# Fitting a minibinder to a SPOR domain-containing protein

A methionine sits just ahead of two prolines in a loop of our target, a SPOR domain-containing protein from Gammaproteobacteria. A 70-residue minibinder is modelled against this greasy stretch and its surroundings. All structures and binding effects here are computed by a prediction model, with none measured at the bench.

Target sequence: MNTSELKQKLLEEGCNPNNFCIGSSGVMSDVYCLSENYGKWSIFYTERGLNSKPIYESRNEAEACEFYYNQIMAIEHWHNVGFFESDEPALKLQQELEFAGIKAIRNDMPPLKAGGPNIRRVFVIGKDIFKVKDMYASLPLKNA

Starting binder: MKFKPLTEKESELLEEFLKETKIEEPTQESLKDFLKSKGYDPGNDPDDEEILYKILEYIQAIKEYENVFQ

Modelled complex:
Amino acid sequence: MNTSELKQKLLEEGCNPNNFCIGSSGVMSDVYCLSENYGKWSIFYTERGLNSKPIYESRNEAEACEFYYNQIMAIEHWHNVGFFESDEPALKLQQELEFAGIKAIRNDMPPLKAGGPNIRRVFVIGKDIFKVKDMYASLPLKNA
Amino acid sequence: MKFKPLTEKESELLEEFLKETKIEEPTQESLKDFLKSKGYDPGNDPDDEEILYKILEYIQAIKEYENVFQ
């Protein structure tokens, strides 16, 4: 498996693209990265602009891709399907998902603007994102 | 813990940054450069470093929301 095949496979398995980084180490925070330098493939964690020591290294692309695949698949991948400034649309979305047999998770956050409303966020896990994409014309659902 | 509430100034910085980078993918480095252009010194001033990471958490939440799409 090469890195192009790896990326496609991670997406097909319902992984969240925010939880993996292939080829670039300086773009993201709080993510495991797979990068290549002069024929050596390295896997490391990046946080606040600091890279960890590699947790895995190999000169074999397929071995590095397999290790990275297993690393990313061990993560519970949350997909934000709703981002609302009020409770009613968030509760409605949760009810619709639960009726369809899809686990809905809330993880609300403080306002984007000082003095504004809290942000109600609704998530689904893993491959359930594909079921949700079939249920709605566009995602994420937001402010109604 | 994550998501400390933004001050009014920090909310203004977040909004302005997102306007300026709407064509480009927002990154930690581009946010750091933006804050430097506004007179902050993340990397050297610990209070400004904290502003960087505080705002970055909100940007990542917005990016997660936008990336659901595909």

Each round makes substitutions in the parent sequence, the best binder so far, and is judged against it.

## Helix 3 and the methionine loop

Problem: Binder E64, in helix 3, rests against target N18. What does E64→A do?

Solution: Predicted binding is about the same, so the parent sequence stays. Alanine only grazes target N18, suggesting that the glutamate contributes little.

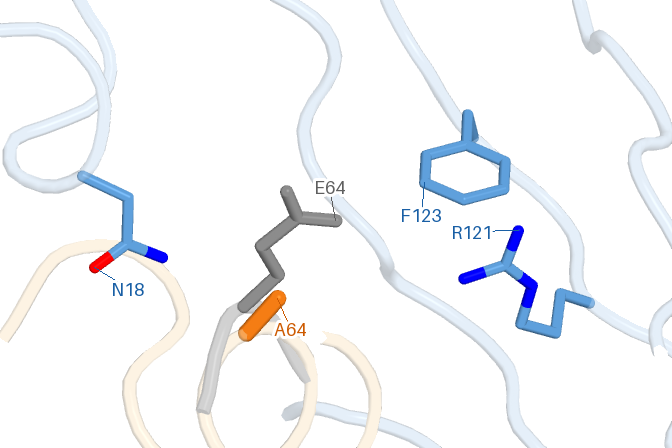
E64→A near target N18, R121 and F123, with the old side chain gray, the new one orange and target residues blue. Here and below, any dashes link polar atoms that lie close in one sampled model; only those that persist from model to model count as bonds in the text.

Problem: Binder E15, in helix 1, brushes target K113, while binder Y58 and E64 meet target M109 and N18. What about E15→R, Y58→V and E64→K?

Solution: The design is predicted to bind worse. The binder shifts, valine hardly reaches target L112, and binder S11 loses its hydrogen bonds to that loop. No single substitution can be blamed.

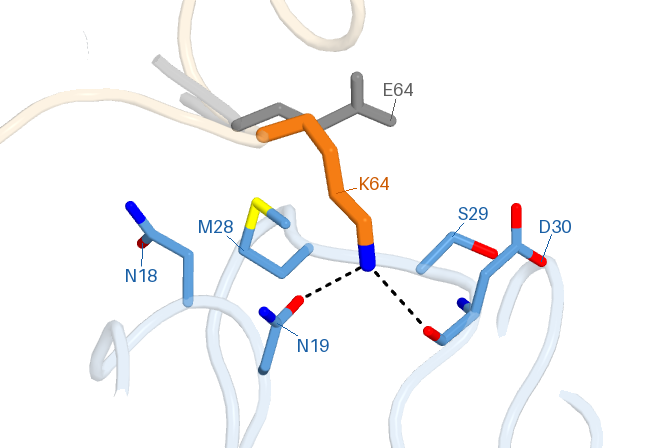
E64→K near target N18, N19, M28, S29 and D30, with the old binder overlaid on the new pose.

Problem: Binder loop residue T27 has no lasting contact, Y53 hydrogen-bonds to target R48's backbone, and Y65 covers target N80, F83, P140 and K142. How do T27→W, Y53→E and Y65→M fare?

Solution: Predicted binding holds level. Glutamate forms a salt bridge with target R48 and methionine keeps most of the tyrosine's neighbours, which may offset what is lost.

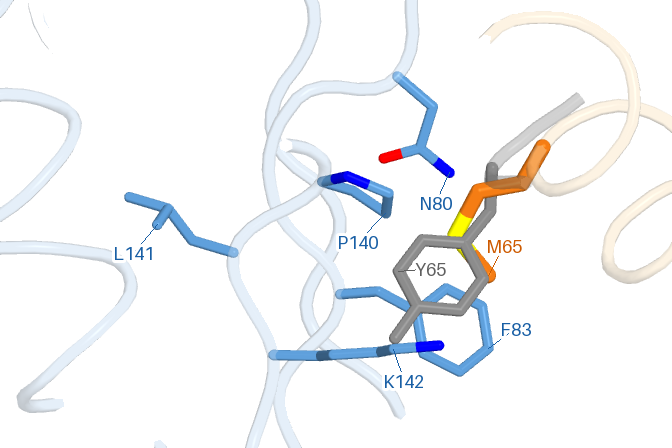
Y65→M among target N80, F83, P140, L141 and K142.

Problem: Binder Y58 lies against target M109. What does Y58→M do alone?

Solution: It is predicted to bind far worse, although methionine reaches target M109 and L112. A flexible chain is probably a poor stand-in for the broad, rigid ring.

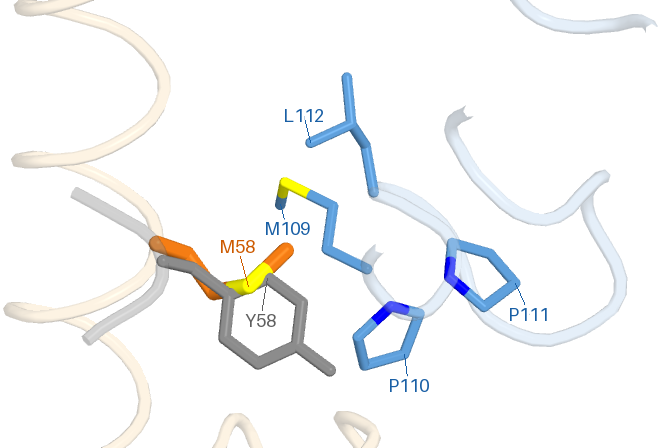
Y58→M beside target M109, P110, P111 and L112.

## Helix 1 and the binder's loops

Problem: Binder S11, in helix 1, hydrogen-bonds to the backbone of target L112 and A114. At the binder's ends, K2 is free and Q70 skims target L11. What follows from K2→Y, S11→L and Q70→K?

Solution: This variant is predicted to bind worse. Leucine contacts the same loop but has no hydroxyl for those bonds, one plausible cost.

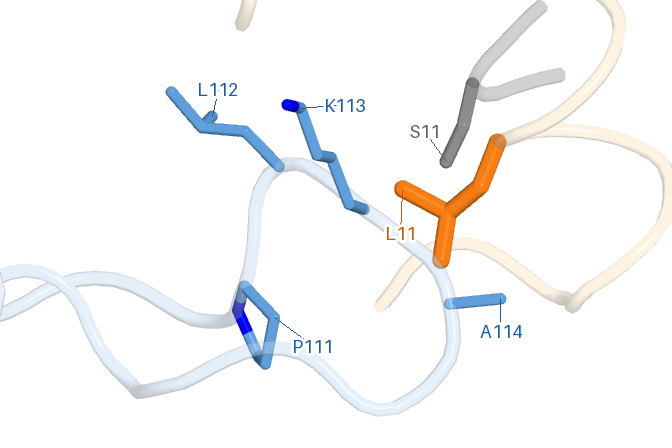
S11→L beside target P111, L112, K113 and A114.

Problem: Binder P26 sits in a loop without a steady target partner. Does P26→F matter?

Solution: The design is predicted to bind better and becomes the parent sequence. Phenylalanine finds no partner either, but binder Y58, I62 and Y65 gain contacts with target P110, L112 and V81, respectively. The effect seems indirect.

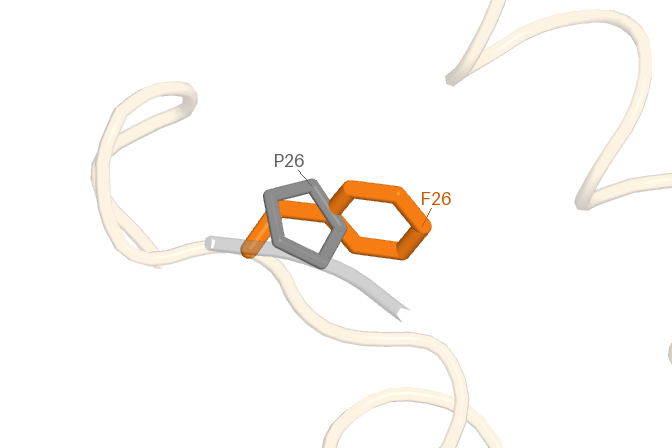
P26→F, with no target residue near enough to draw.

## Along the face of helix 3

Problem: Binder Y53 touches target R48, Y65 spans the target strand from N80 to F83, and V68 meets target I129 and K133. What do Y53→W, Y65→N and V68→A bring?

Solution: Together they are predicted to bind worse. Tryptophan adds target S29, but both smaller side chains cover less of the target, a likely reason.

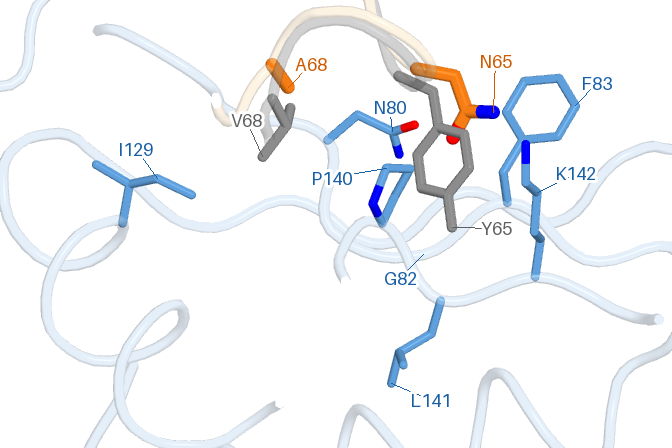
Y65→N and V68→A near target residues including N80, F83 and I129.

Problem: Binder loop residue P5 grazes target P110, Y53 meets target R48, and Y58 lies on target M109 and P110. What about P5→A, Y53→T and Y58→S?

Solution: The result is predicted to bind far worse and cannot be placed reliably. Losing both rings may remove too much contact surface.

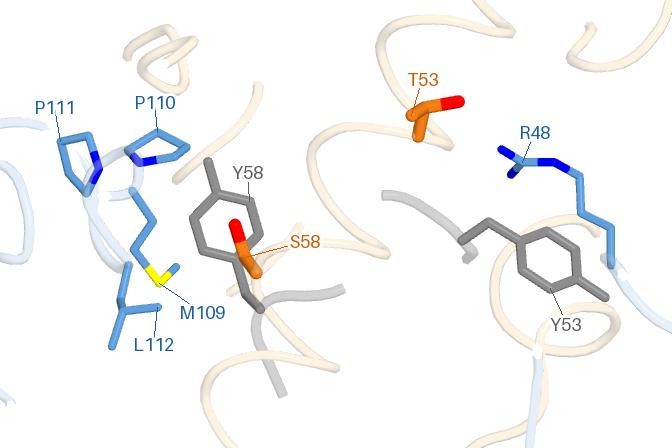
Y58→S and Y53→T with target R48 and M109 to L112.

Problem: Binder M1 brushes target D30, Y53 meets target R48, and F69 touches target K133 and L139. How do M1→G, Y53→W and F69→L fare?

Solution: This set is predicted to bind worse. Tryptophan and leucine keep the old partners, so local contacts explain little, though binder S11 and V68 each lose a hydrogen bond.

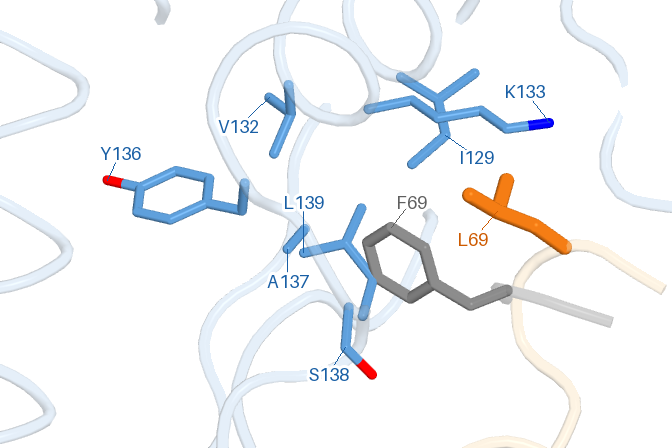
F69→L near target residues including I129, K133 and L139.

Problem: Binder M1 and E8 lightly touch target D30 and A114, while binder Y53 leans on target R48. What comes of M1→N, E8→M and Y53→L?

Solution: The design is predicted to bind far worse. Leucine still meets target R48 and methionine still skims target A114, leaving the drop unexplained.

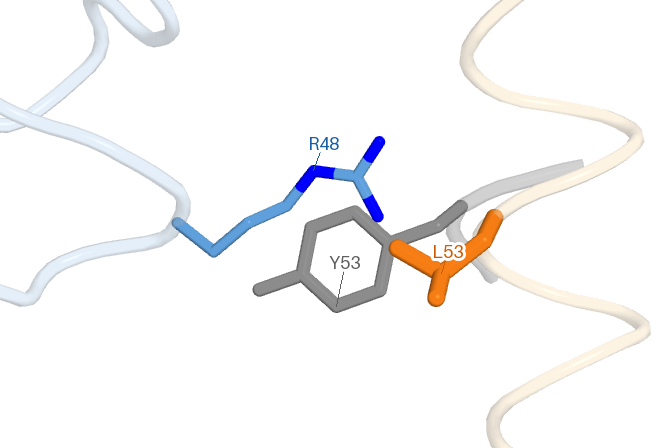
Y53→L beside target R48.

Problem: Binder Y53 lies along target R48. What does Y53→W do by itself?

Solution: Predicted binding is essentially unchanged. Tryptophan keeps the contact, perhaps because either flat ring suits arginine. That points to its companion substitutions as the source of the earlier losses.

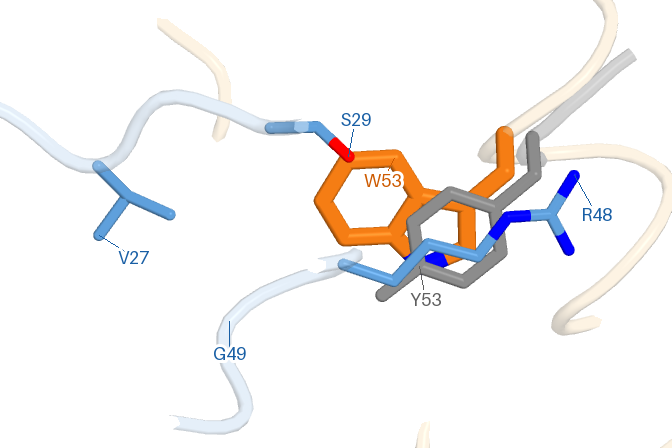
Y53→W near target V27, S29, R48 and G49.

Problem: Binder F3 nestles against target M109, P110 and R121, P5 grazes target P110, and A61 meets target M109. What about F3→Y, P5→E and A61→D?

Solution: This variant is predicted to bind far worse, with no trustworthy placement. Adding charges and a hydroxyl around a nonpolar loop is a likely cause.

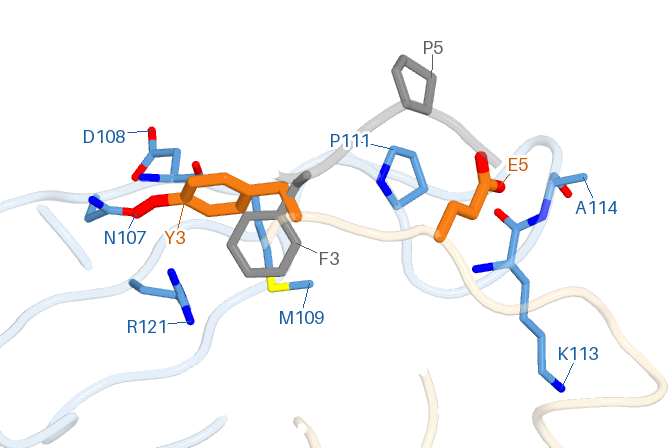
F3→Y and P5→E near target residues including M109, P111 and R121.

## The polar edge and the strand

Problem: Binder L56, Q60 and N67, all in helix 3, make no consistent target contact. What do L56→F, Q60→K and N67→D change?

Solution: The trio is predicted to bind better and joins P26→F in the parent sequence. Phenylalanine rests on target S29, lysine bonds to that serine's backbone and pairs with the negative target D30, and aspartate hydrogen-bonds to target N18. Any of these could contribute.

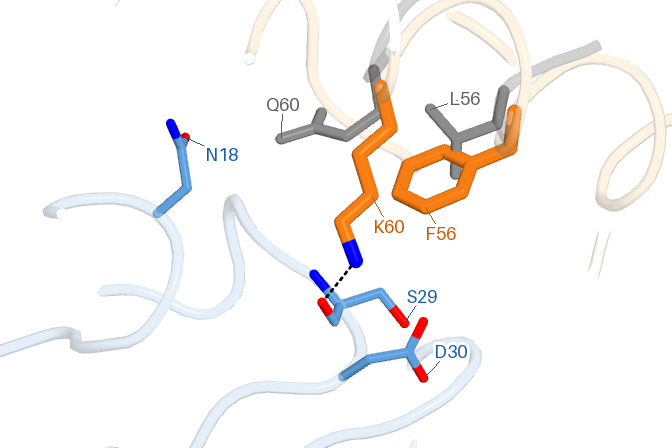
Q60→K and L56→F near target N18, S29 and D30.

Problem: Binder E57 sits near the like-charged target D30, E64 touches target N18, and Y65 covers the strand while bonding to the backbone of target L141 and K142. How do E57→D, E64→D and Y65→N fare?

Solution: The design is predicted to bind worse. Binder D64 hydrogen-bonds to target N16 and N18, and N65 to target N80, but these bonds may not repay the lost ring. The like charges remain close.

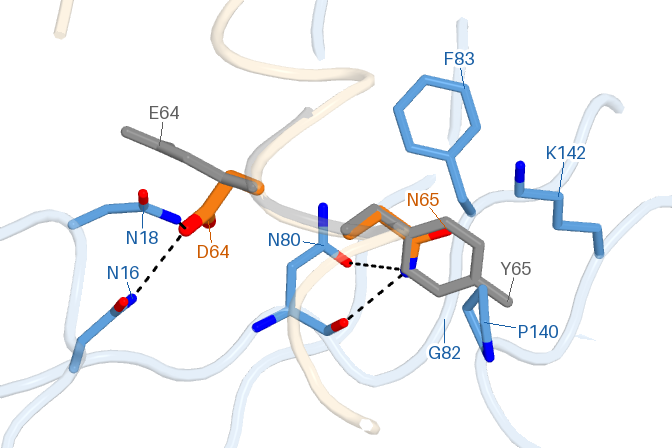
Y65→N and E64→D near target residues including N16, N18, N80 and F83.

Problem: Binder Y53 bonds to target R48's backbone, E64 meets target N18, and Y65 covers the strand. What about Y53→W, E64→D and Y65→N?

Solution: Predicted binding stays about level. Tryptophan lies on target R48, aspartate bonds to target N16 and N18, and asparagine to target N80's backbone, perhaps compensating jointly.

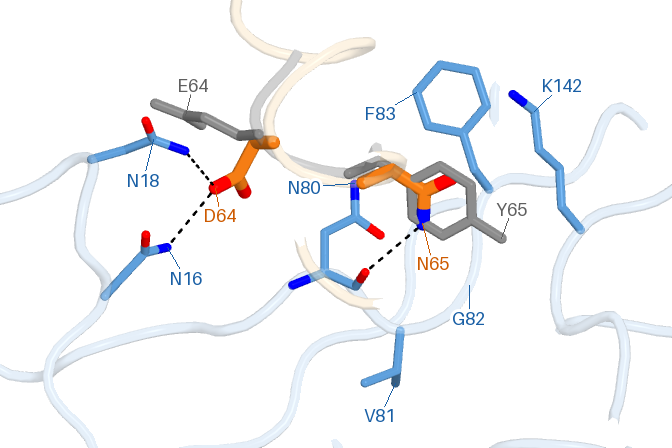
Y65→N and E64→D with target N16, N18, N80 to F83, and K142.

Problem: Binder Y53, E57 and Y65 face target R48, D30 and the strand, respectively. What follows from Y53→W, E57→D and Y65→N?

Solution: Again, little change in binding is predicted. Tryptophan adds target G49, aspartate forms a salt bridge with target R48, and asparagine bonds to target N80. These gains may balance losing the ring and binder K60's salt bridge.

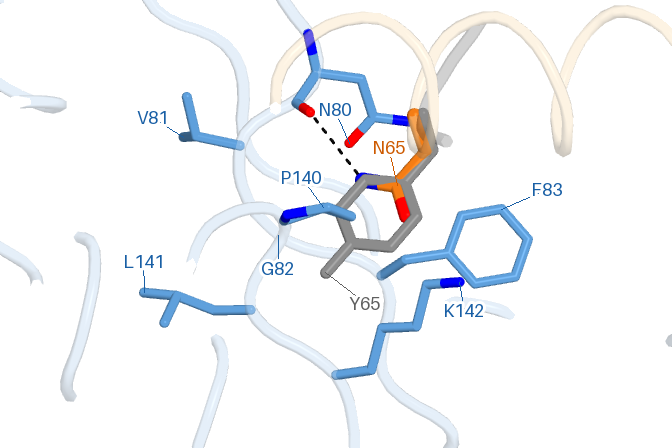
Y65→N between target N80 to F83 and P140 to K142.

Problem: Binder Y65 bridges the strand and target L141 and K142. What does Y65→N do alone?

Solution: It is predicted to bind far worse. Asparagine merely skims target N80 and P140, and binder F56 and K60 lose contacts with target S29. Companion substitutions apparently cushion this loss in the earlier rounds.

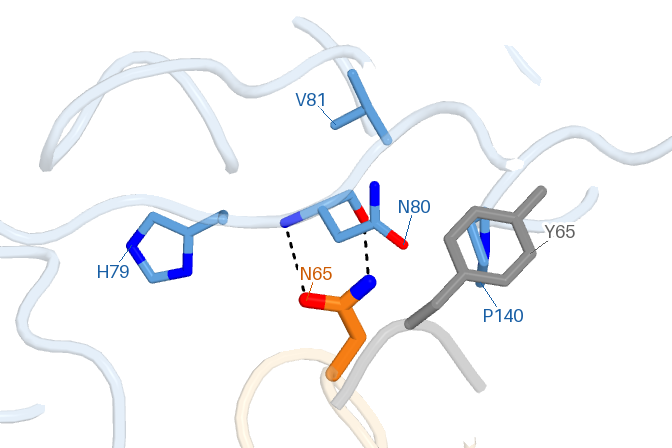
Y65→N near target H79, N80, V81 and P140, with the old binder overlaid on the new pose.

Problem: Binder F56 rests on target S29. How does F56→Y compare?

Solution: Predicted binding is similar. Tyrosine gains a hydrogen bond to target S29's backbone while binder K60 loses its own bond and salt bridge, possibly an even trade.

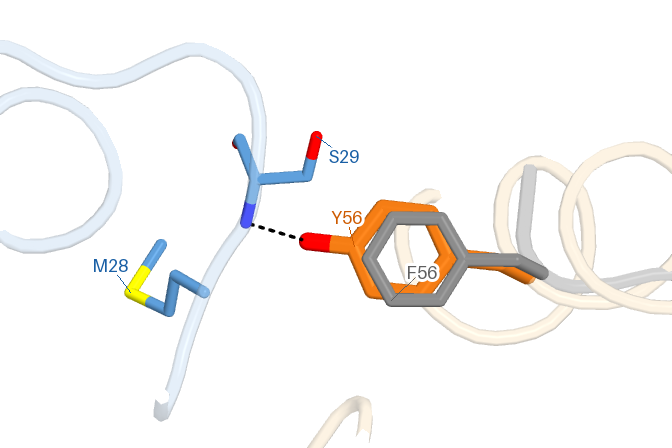
F56→Y beside target M28 and S29.

Problem: Binder V68 presses against target I129, and its backbone bonds to target K133. What does V68→A do?

Solution: The design is predicted to bind far worse. Alanine only brushes these residues, and binder D67 loses its bond to target N18. Valine's branched bulk probably helps seat this end of the helix.

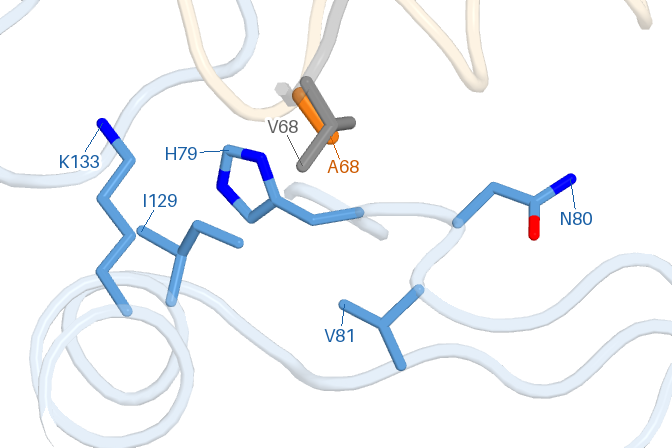
V68→A near target H79, N80, V81, I129 and K133.

## The whole interface

The best design carries P26→F, L56→F, Q60→K and N67→D, and is predicted to bind far better than the start, with a confidently modelled interface.

Final binder: MKFKPLTEKESELLEEFLKETKIEEFTQESLKDFLKSKGYDPGNDPDDEEILYKIFEYIKAIKEYEDVFQ

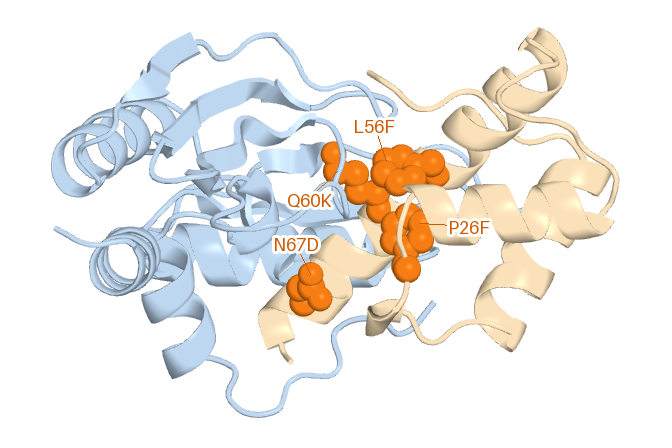
The final complex, with the target pale blue, the binder pale orange and the substituted side chains as orange spheres.

The predictions favor a binder with Y58's ring against target M109 and P110, Y65 across the target strand, and V68's nonpolar bulk against target I129. Single substitutions support each of these, along with phenylalanine at binder position 26 and either tested aromatic at 53 and 56.

Grouped substitutions give weaker support to a positive charge at binder position 60 facing target D30, a hydrogen-bond acceptor at 67 facing target N18, and a small hydroxyl at 11. The predictions discourage shrinking binder positions 58, 65 or 68 and, more tentatively, bringing polar or acidic groups to the target's methionine loop.